# A nanobody against Noctuidae proteasome assembly chaperone 1

The nanobody covered a patch of proteasome assembly chaperone 1, from Noctuidae moths, made up of a long loop, neighbouring helices and a short stretch of strand. All structures and outcomes here are computed predictions, and none has been checked by experiment.

Target sequence: MSSFGEINEPSSRTAWEDWDDGLYSENLTELRFDREMEVPRDINTFIILEGRYIYDSIRTQHNLELINTIADVNLRLYKTKKLGNYVCVIRNYSLVLSSEIVELLKKYINISTNVVAMLTKPLVEYQVAELVTKDYILRSLCTSKQLSKPINIVFPNLEQPNIISGISAGVLCWRETMDQPAIAVVCYIEHPEEQQIKELYDLLEKLDVIPHVENIHRTNLMNSNLYI

Starting nanobody: DVQLVESGGGLVQPGGSLRLSCAASGDIFGILTMGWYRQAPGKQRELVATISARGRTNYADSVKGRFTISRDNAKNTVYLQMNSLRPEDTAVYYCNAMQGLPHFILINYWGQGTLVTVSS

The predicted pose of the binder on its target:
């Protein structure tokens, strides 16, 4: 005979696990990928590129094969040619749609060994106790399981009270709940139209998002990155 | 707001043991994922161990079997028991807390660090 007195309630949920529970809404999204596509058996690296700086810089990349879209939120899903990584690119969206978008991405994220999110924010949003002397600031935030690092991404950890939000935050939350690796790289940038951020371009090359750099490519990237 | 204060660092011989503590302020300790990172001179800060609010632990391969992370919710404290210490464990050890807020907002908290030196 079982007894309620022997039932141990689970410990309080982590902040990550609380978010996962909060995703059970009866008001499920009507967002859908525009094409029906078979999901691959596995993905080495799933990449999320969020924000105008990165969106505009890769629109014309020859290294990417467009495989799907969600037109209602201007989301594009690509596959890279050399490494076969998957790249989700989104420029702007209403934050209230974040949970619906993340839900659609889970089928790719769940089969991915690595997840890398890259996002940009205005430099004025970076909160720091010390004086900022750079035109851009790079920081990272990762899940607990980000101990295996086939992609060696080296940026300082994001300091309080700074936050990330939206799809990148939701994907990291999901990966943490599933005890899987993920890292987000956030770039705070003042003048995106006047700057080439070497560290971001090096990371994009490493992830096979862009091909090995040639002078023509870098010039086009700078000219197209006017809106972050 | 959460403030983290590490203690327990010091000098120890190879093969020795040391216990680090991190006291957390605030009412939300019980829902935080807590962790330890370390940074050796000239190297990147690396994750060492984590413990979720529910007690799930993760360890770097380099410390598995030697280090144990634990938490005491009554004292708002997380511990790192370090056994069989090696010179390569020499680093500044940082306490970390991760908080997720509703609507997909993530925030990190960091302590000031405590130095652990393993040398003969």
């Amino acid at each position: 005979m079982s007894s309620f007195g022997e039932i141990n309630e689970p410990s309080s949920r982590t902040a990550w696990e609380d978010w996962d529970d909060g995703l059970y809404s009866e008001n499920l999204t009507e967002l859908r990928f525009d094409r029906e596509m078979e999901v691959p058996r596995d993905i080495n690296t799933f990449i999320i590129l969020e924000g105008r700086y990165i969106y505009d810089s890769i629109r014309t990349q020859h290294n990417l094969e467009l495989i799907n879209t969600i037109a209602d939120v201007n989301l594009r899903l690509y596959k890279t040619k050399k490494l076969g990584n998957y790249v989700c690119v989104i420029r702007n969206y209403s934050l209230v749609l974040s949970s619906e978008i993340v839900e659609l991405l889970k089928k790719y994220i769940n089969i991915s060994t690595n997840v890398v999110a890259m996002l940009t924010k205005p430099l004025v949003e970076y909160q720091v106790a010390e004086l900022v002397t750079k035109d851009y600031i790079l920081r990272s935030l990762c899940t607990s399981k980000q101990l295996s690092k086939p992609i060696n991404i080296v940026f300082p950890n994001l300091e309080q009270p700074n936050i990330i939000s939206g799809i990148s935050a939701g994907v990291l939350c999901w990966r943490e709940t599933m005890d899987q690796p993920a890292i987000a790289v956030v770039c705070y940038i003042e003048h995106p139209e006047e700057q080439q951020i070497k560290e971001l371009y090096d990371l994009l090359e490493k992830l096979d998002v862009i091909p090995h750099v040639e002078n023509i490519h870098r010039t086009n990237l700078m000219n197209s990155n006017l809106y972050i | 707001d959460v403030q983290l204060v590490e203690s327990g660092g010091g000098l120890v011989q190879p093969g020795g043991s040391l216990r680090l503590s991190c006291a957390a302020s605030g009412d939300i300790f019980g829902i935080l994922t807590m962790g330890w990172y370390r940074q050796a001179p000239g190297k990147q800060r690396e994750l060492v161990a984590t413990i979720s609010a529910r007690g799930r632990t993760n360890y770097a391969d380099s410390v598995k079997g030697r280090f144990t992370i634990s938490r005491d919710n009554a004292k708002n404290t997380v511990y790192l028991q370090m056994n069989s210490l090696r010179p390569e464990d020499t680093a500044v050890y940082y306490c970390n807390a991760m908080q997720g807020l509703p609507h997909f907002i993530l925030i990190n908290y960091w302590g000031q660090g405590t130095l652990v030196t393993v040398s003969s």

Residues are numbered sequentially along each chain, not by an antibody scheme. At the start, the binder's CDR3 lay along the target loop around I163 to G166, while CDR2 and the framework reached target S144, L147 and D179. Each variant was made from the running best and compared with it. Replacements always refer to the binder.

## I107T

I107, in CDR3, rested against target I163. Replacing it with threonine gave a worse binder in the prediction. The variant had no reliable pose. Threonine is shorter and more polar, so it probably made a poorer partner for that hydrophobic side chain.

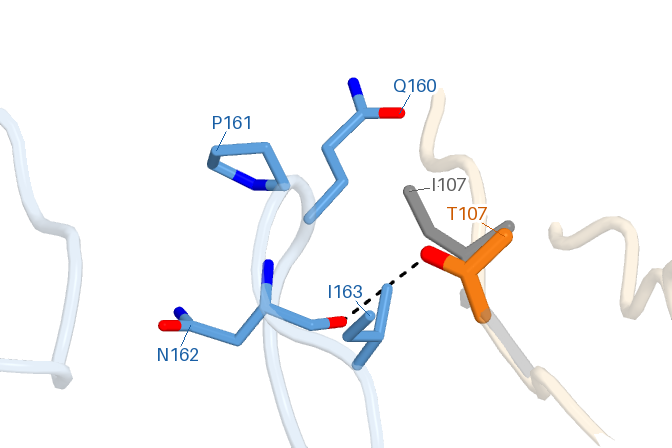
I107T beside target Q160 to I163, with the old side chain gray, the new one orange and target residues blue. These views use one predicted model apiece and draw its polar contacts as dashes; a bond that most other predictions lack is treated as absent in the text.

## G30E

G30, in CDR1, made no lasting contact with the target. G30E was predicted to leave the binder's hold looser than that of the running best. No dependable pose emerged, so contacts cannot explain the result, although the loop may have needed glycine's flexibility.

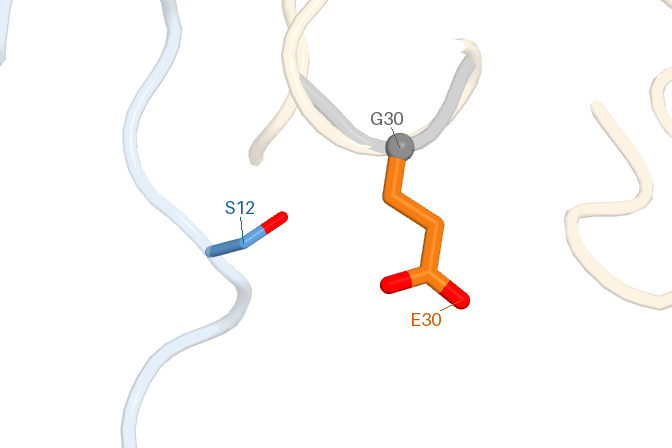
G30E near target S12, with the variant laid onto the earlier pose.

## Y109F

Y109, in CDR3, only grazed target Q160. The Y109F variant's predicted affinity probably sank below the running best. Its placement on the target was uncertain, and such a marginal contact did not explain why removing a hydroxyl mattered.

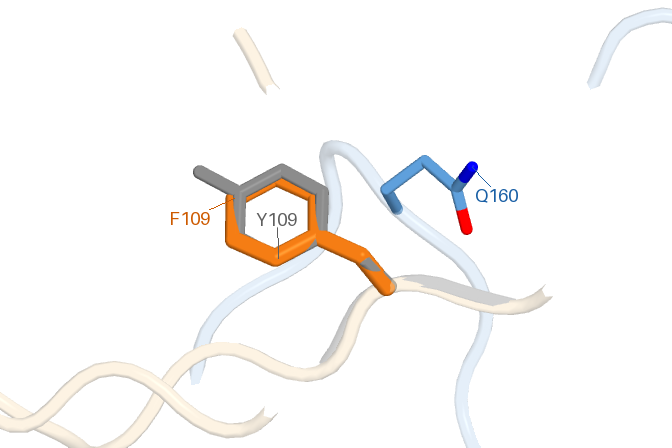
Y109F near target Q160, with the variant laid onto the earlier pose.

## S52F

S52, in CDR2, had no consistent target partner. S52F, when placed in the running best, shifted predicted binding favorably and was carried forward.

The ring lay against target T177 and D179, and the binder moved. Its L32, T33 and Y37 gained contacts with target C173, E176 and S144, respectively. Meanwhile Q44 left target V154, L47 left L147, and T50 lost its hydrogen bond to S144. The gain may have come from the new seating as much as from the ring itself.

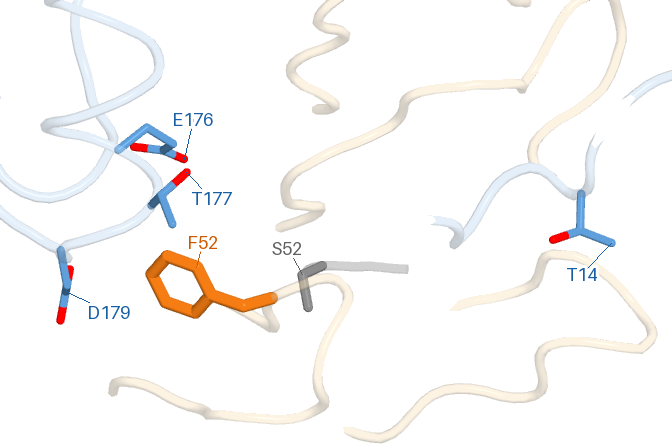
S52F with target T14, E176, T177 and D179.

## I105S

I105, in CDR3, leaned on target I163. The predicted binding outlook for I105S was likely positive, and it joined the running best. The serine formed a hydrogen bond with target S165. A small side chain may have fitted this spot beside the loop more easily than isoleucine, with the polar contact as a possible bonus.

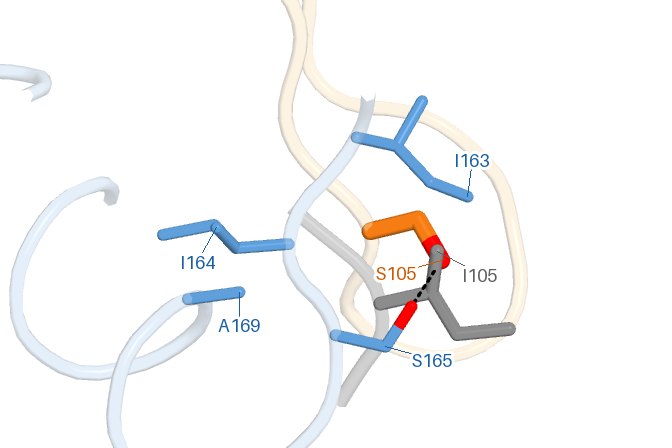
I105S with target I163, I164, S165 and A169.

## T33V+G100M

T33, in CDR1, lay against target E176 and hydrogen-bonded to it, while G100, in CDR3, had no stable contact. Together the replacements made a worse binder, as modelled.

V33 still touched E176 but could not form the hydrogen bond, and M100 reached target W19 and C173. The pose moved, bringing binder F29 onto target A15 and taking F52 off D179. This variant alone could not show which replacement was responsible.

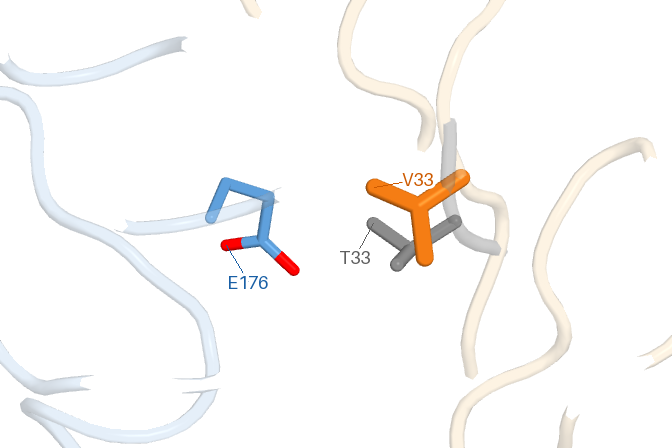
The T33V replacement with target E176.

## T33V

Here only T33, the hydrogen-bonding partner of target E176, was replaced. T33V left the computed hold on the target looser than in the running best. Valine again kept the contact without the bond. Because the two residues are nearly the same shape, the likely cause was the loss of a hydroxyl next to the carboxylate.

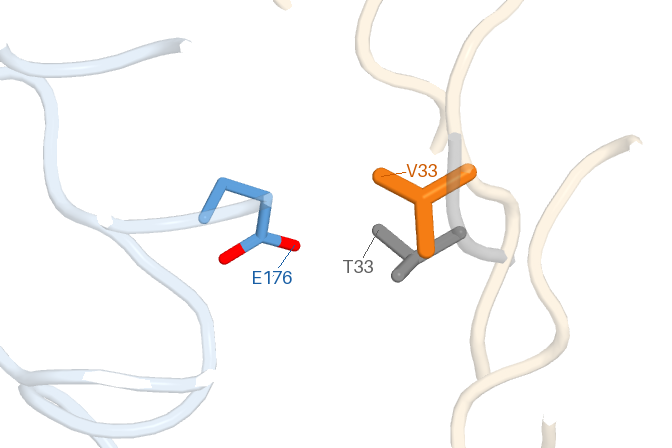
T33V with target E176.

## N108L

N108, in CDR3, lightly brushed target L141 and Q160. The N108L variant's predicted affinity fell far below the running best. It had no trustworthy pose. Those faint contacts did not account for so large a drop, but asparagine may have supported the local shape of CDR3.

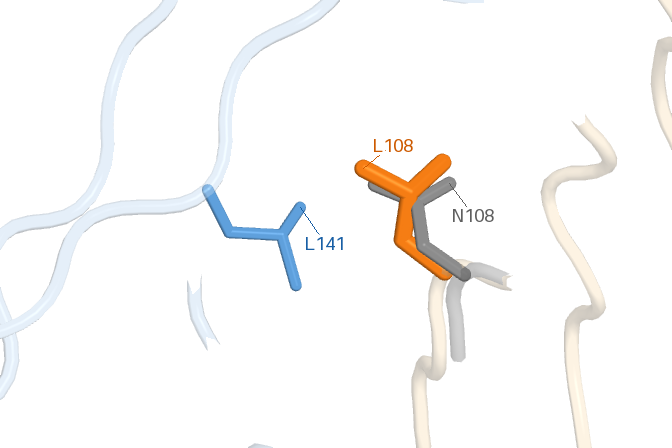
N108L with target L141.

## I28T+G100M

I28, in CDR1, touched target S3, and G100 still had no regular partner. Placed in the running best, I28T+G100M shifted modelled binding favorably, and both replacements were kept.

T28 made no persistent contact, whereas M100 settled against target A15, W19 and C173. Methionine plausibly filled a nonpolar space that glycine had left empty. Neither replacement was tried alone, however, so the credit belonged to the pair.

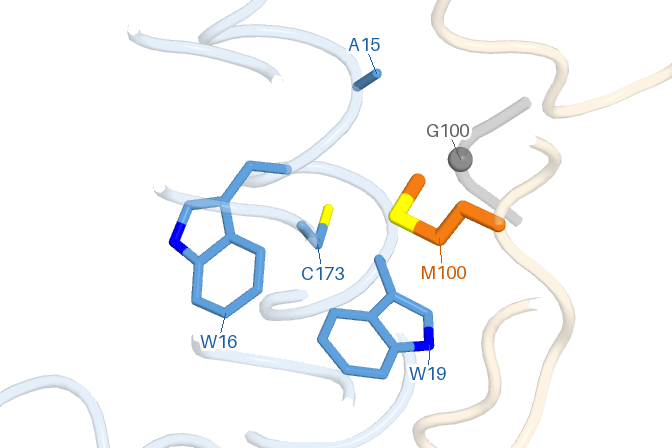
The G100M replacement with target A15, W16, W19 and C173.

## I107N

I107 now lay along target Q160, P161, N162 and I163. The computed binding outlook for I107N was strongly negative. The variant could not be placed with confidence. As with threonine, a polar side chain probably failed to replace isoleucine's hydrophobic fit against the loop.

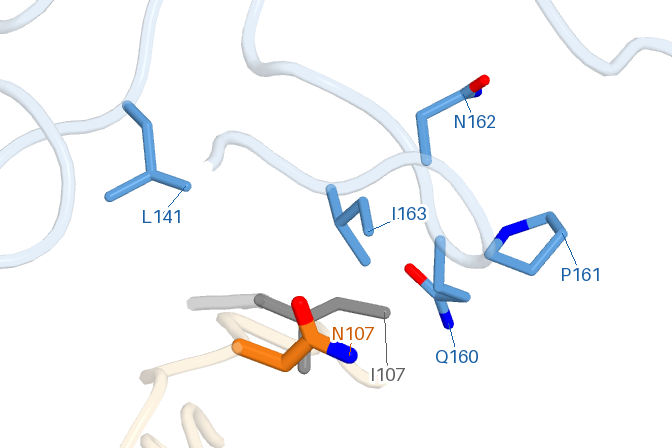
I107N near target L141 and Q160 to I163, with the variant laid onto the earlier pose.

## F52S+A53S

In CDR2, F52 rested on target D179, and A53 made no sustained contact. F52S+A53S was a better binder by prediction and became the running best.

Neither serine engaged the target consistently. The pose shifted again, restoring the hydrogen bond from binder T50 to target S144, while I107 lost touch with N162. The phenylalanine that had helped earlier was thus dispensable in this background. The reseating may explain the gain, but the two replacements could not be separated.

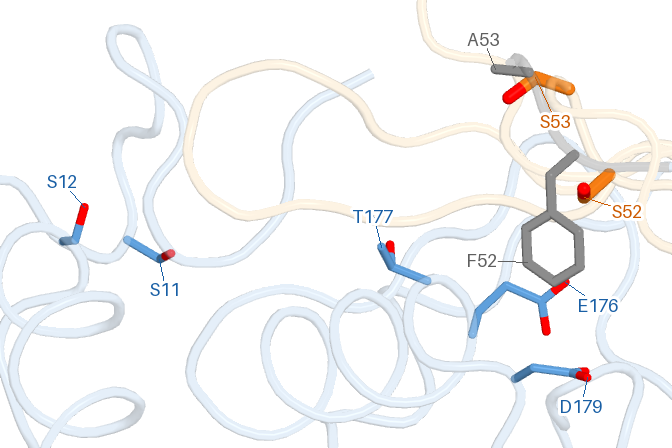
F52S+A53S with target S11, S12, E176, T177 and D179.

## M98W

M98, in CDR3, sat against target E176. M98W was expected to loosen the binder's hold relative to the running best. Tryptophan touched more of the target, spanning L141, C142, T143, L172 and E176, so a wider contact was not a better one. The rigid ring may have crowded a space that flexible methionine fitted.

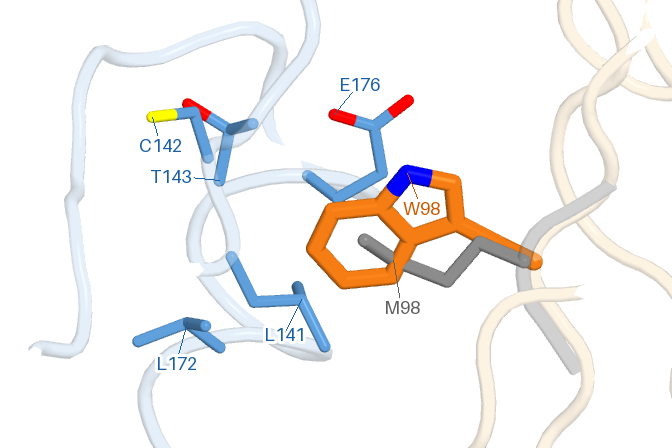
M98W with target L141, C142, T143, L172 and E176, with the old binder laid onto the new pose.

## I107T+N108R

I107 lay on target Q160, P161 and I163, and N108 shared a backbone-to-backbone hydrogen bond with Q160. The I107T+N108R variant's modelled affinity sank far below the running best.

T107 kept I163 and hydrogen-bonded to the backbone of target N162. R108 formed a salt bridge with target E176, hydrogen-bonded to S144 and the C142 backbone, and touched L147. The pose shifted, with binder W110 gaining target L147, but L32 lost C173, L47 lost L147, and T50 lost its bond to S144. The new polar contacts apparently did not make up for the lost ones, including the backbone bond to Q160. I107T had already fared worse alone, so arginine's share of the loss was unclear.

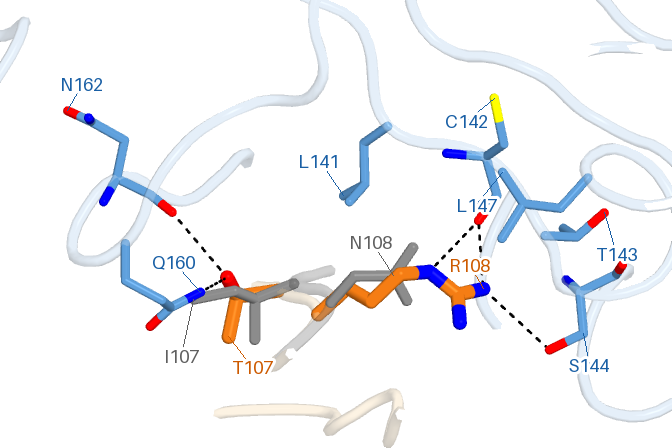
I107T+N108R with target L141 to S144, L147, Q160 and N162, with the old binder laid onto the new pose.

## S105V+Y109F

S105 hydrogen-bonded to target S165, and Y109 rested on Q160. In the running best, S105V+Y109F left predicted binding about where it was, and the pair was not adopted.

V105 exchanged the hydrogen bond for contact with target I163, and F109 stayed on Q160. Binder F104 traded target L95 and V96 for S99 and G166. Neither hydroxyl seemed essential here, although Y109F alone had fared worse in the starting design. Either the background mattered or the two replacements offset each other.

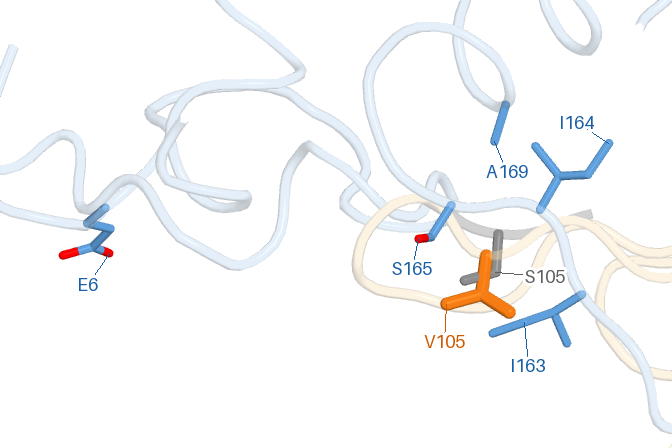
The S105V replacement with target E6, I163, I164, S165 and A169.

## S105T+L106G

S105 bonded to target S165. L106 paired its backbone with target I164 and set its side chain against I164, A169, L172 and C173. The predicted binding outlook for S105T+L106G was strongly negative.

No credible pose was found. Glycine would empty that hydrophobic pocket and make the paired backbone more flexible. It was therefore a likelier cause than the conservative S105T, though neither was tried alone.

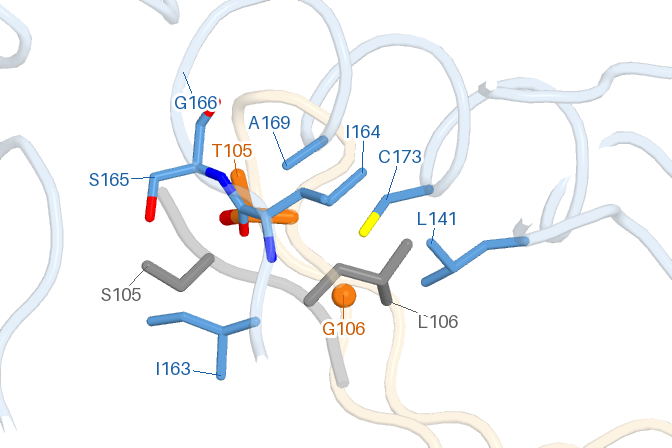
S105T+L106G near target L141, I163 to G166, A169 and C173, with the variant laid onto the earlier pose.

## M100D

M100 at this stage lay against target C173. M100D gave a much worse binder in the model. Aspartate still touched C173, but binder L32 lost target C173 and E176, and F104 swapped L95 for S99. A carboxylate was probably costly on this largely nonpolar surface, and may also have been repelled by nearby E176.

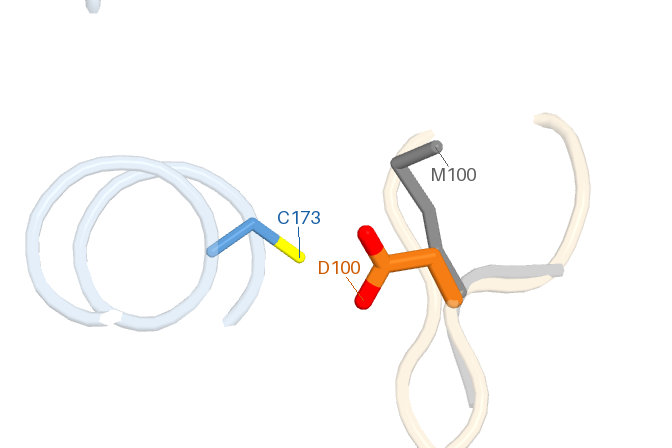
M100D with target C173.

## The best design

The best design came from the F52S+A53S step. It differed from the start by I28T+A53S+G100M+I105S, with position 52 back at serine. It was predicted to bind far better than the starting nanobody, and its interface was modelled with confidence.

Final nanobody: DVQLVESGGGLVQPGGSLRLSCAASGDTFGILTMGWYRQAPGKQRELVATISSRGRTNYADSVKGRFTISRDNAKNTVYLQMNSLRPEDTAVYYCNAMQMLPHFSLINYWGQGTLVTVSS

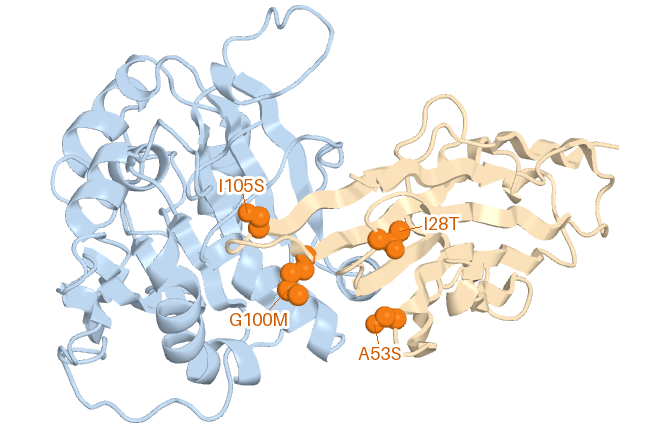
The whole final complex, with the target pale blue, the binder pale orange and side chains that differ from the start as orange spheres.

## What the target wants from a binder

The predictions favored a CDR3 running along the target loop, held by backbone hydrogen bonds from binder F104 to G166, L106 to I164 and N108 to Q160, with framework W110 bonding to L158 and Q160. Hydrophobic side chains accompanied this pairing: F104 on target L95, V96 and S98, L106 in the pocket by A169 and L172, and I107 on P161 and I163. F104 and W110 were never replaced, so their roles rested on contacts alone. Position 105 did better with serine than isoleucine and accepted valine alongside Y109F.

On the target helix bearing C173 and E176, the models favored flexible, nonpolar methionines at binder positions 98 and 100, with L32 alongside and a hydroxyl at 33 for E176. Further polar contacts, not probed by replacement, ran from binder T50 to target S144 and from R56 and N58 to D179.

The predictions argued against polar residues at 107, valine at 33, tryptophan at 98, aspartate at 100, and giving up G30, N108 or, probably, the L106 side chain. Additional contacts, even a salt bridge, did not help when established ones were lost in exchange.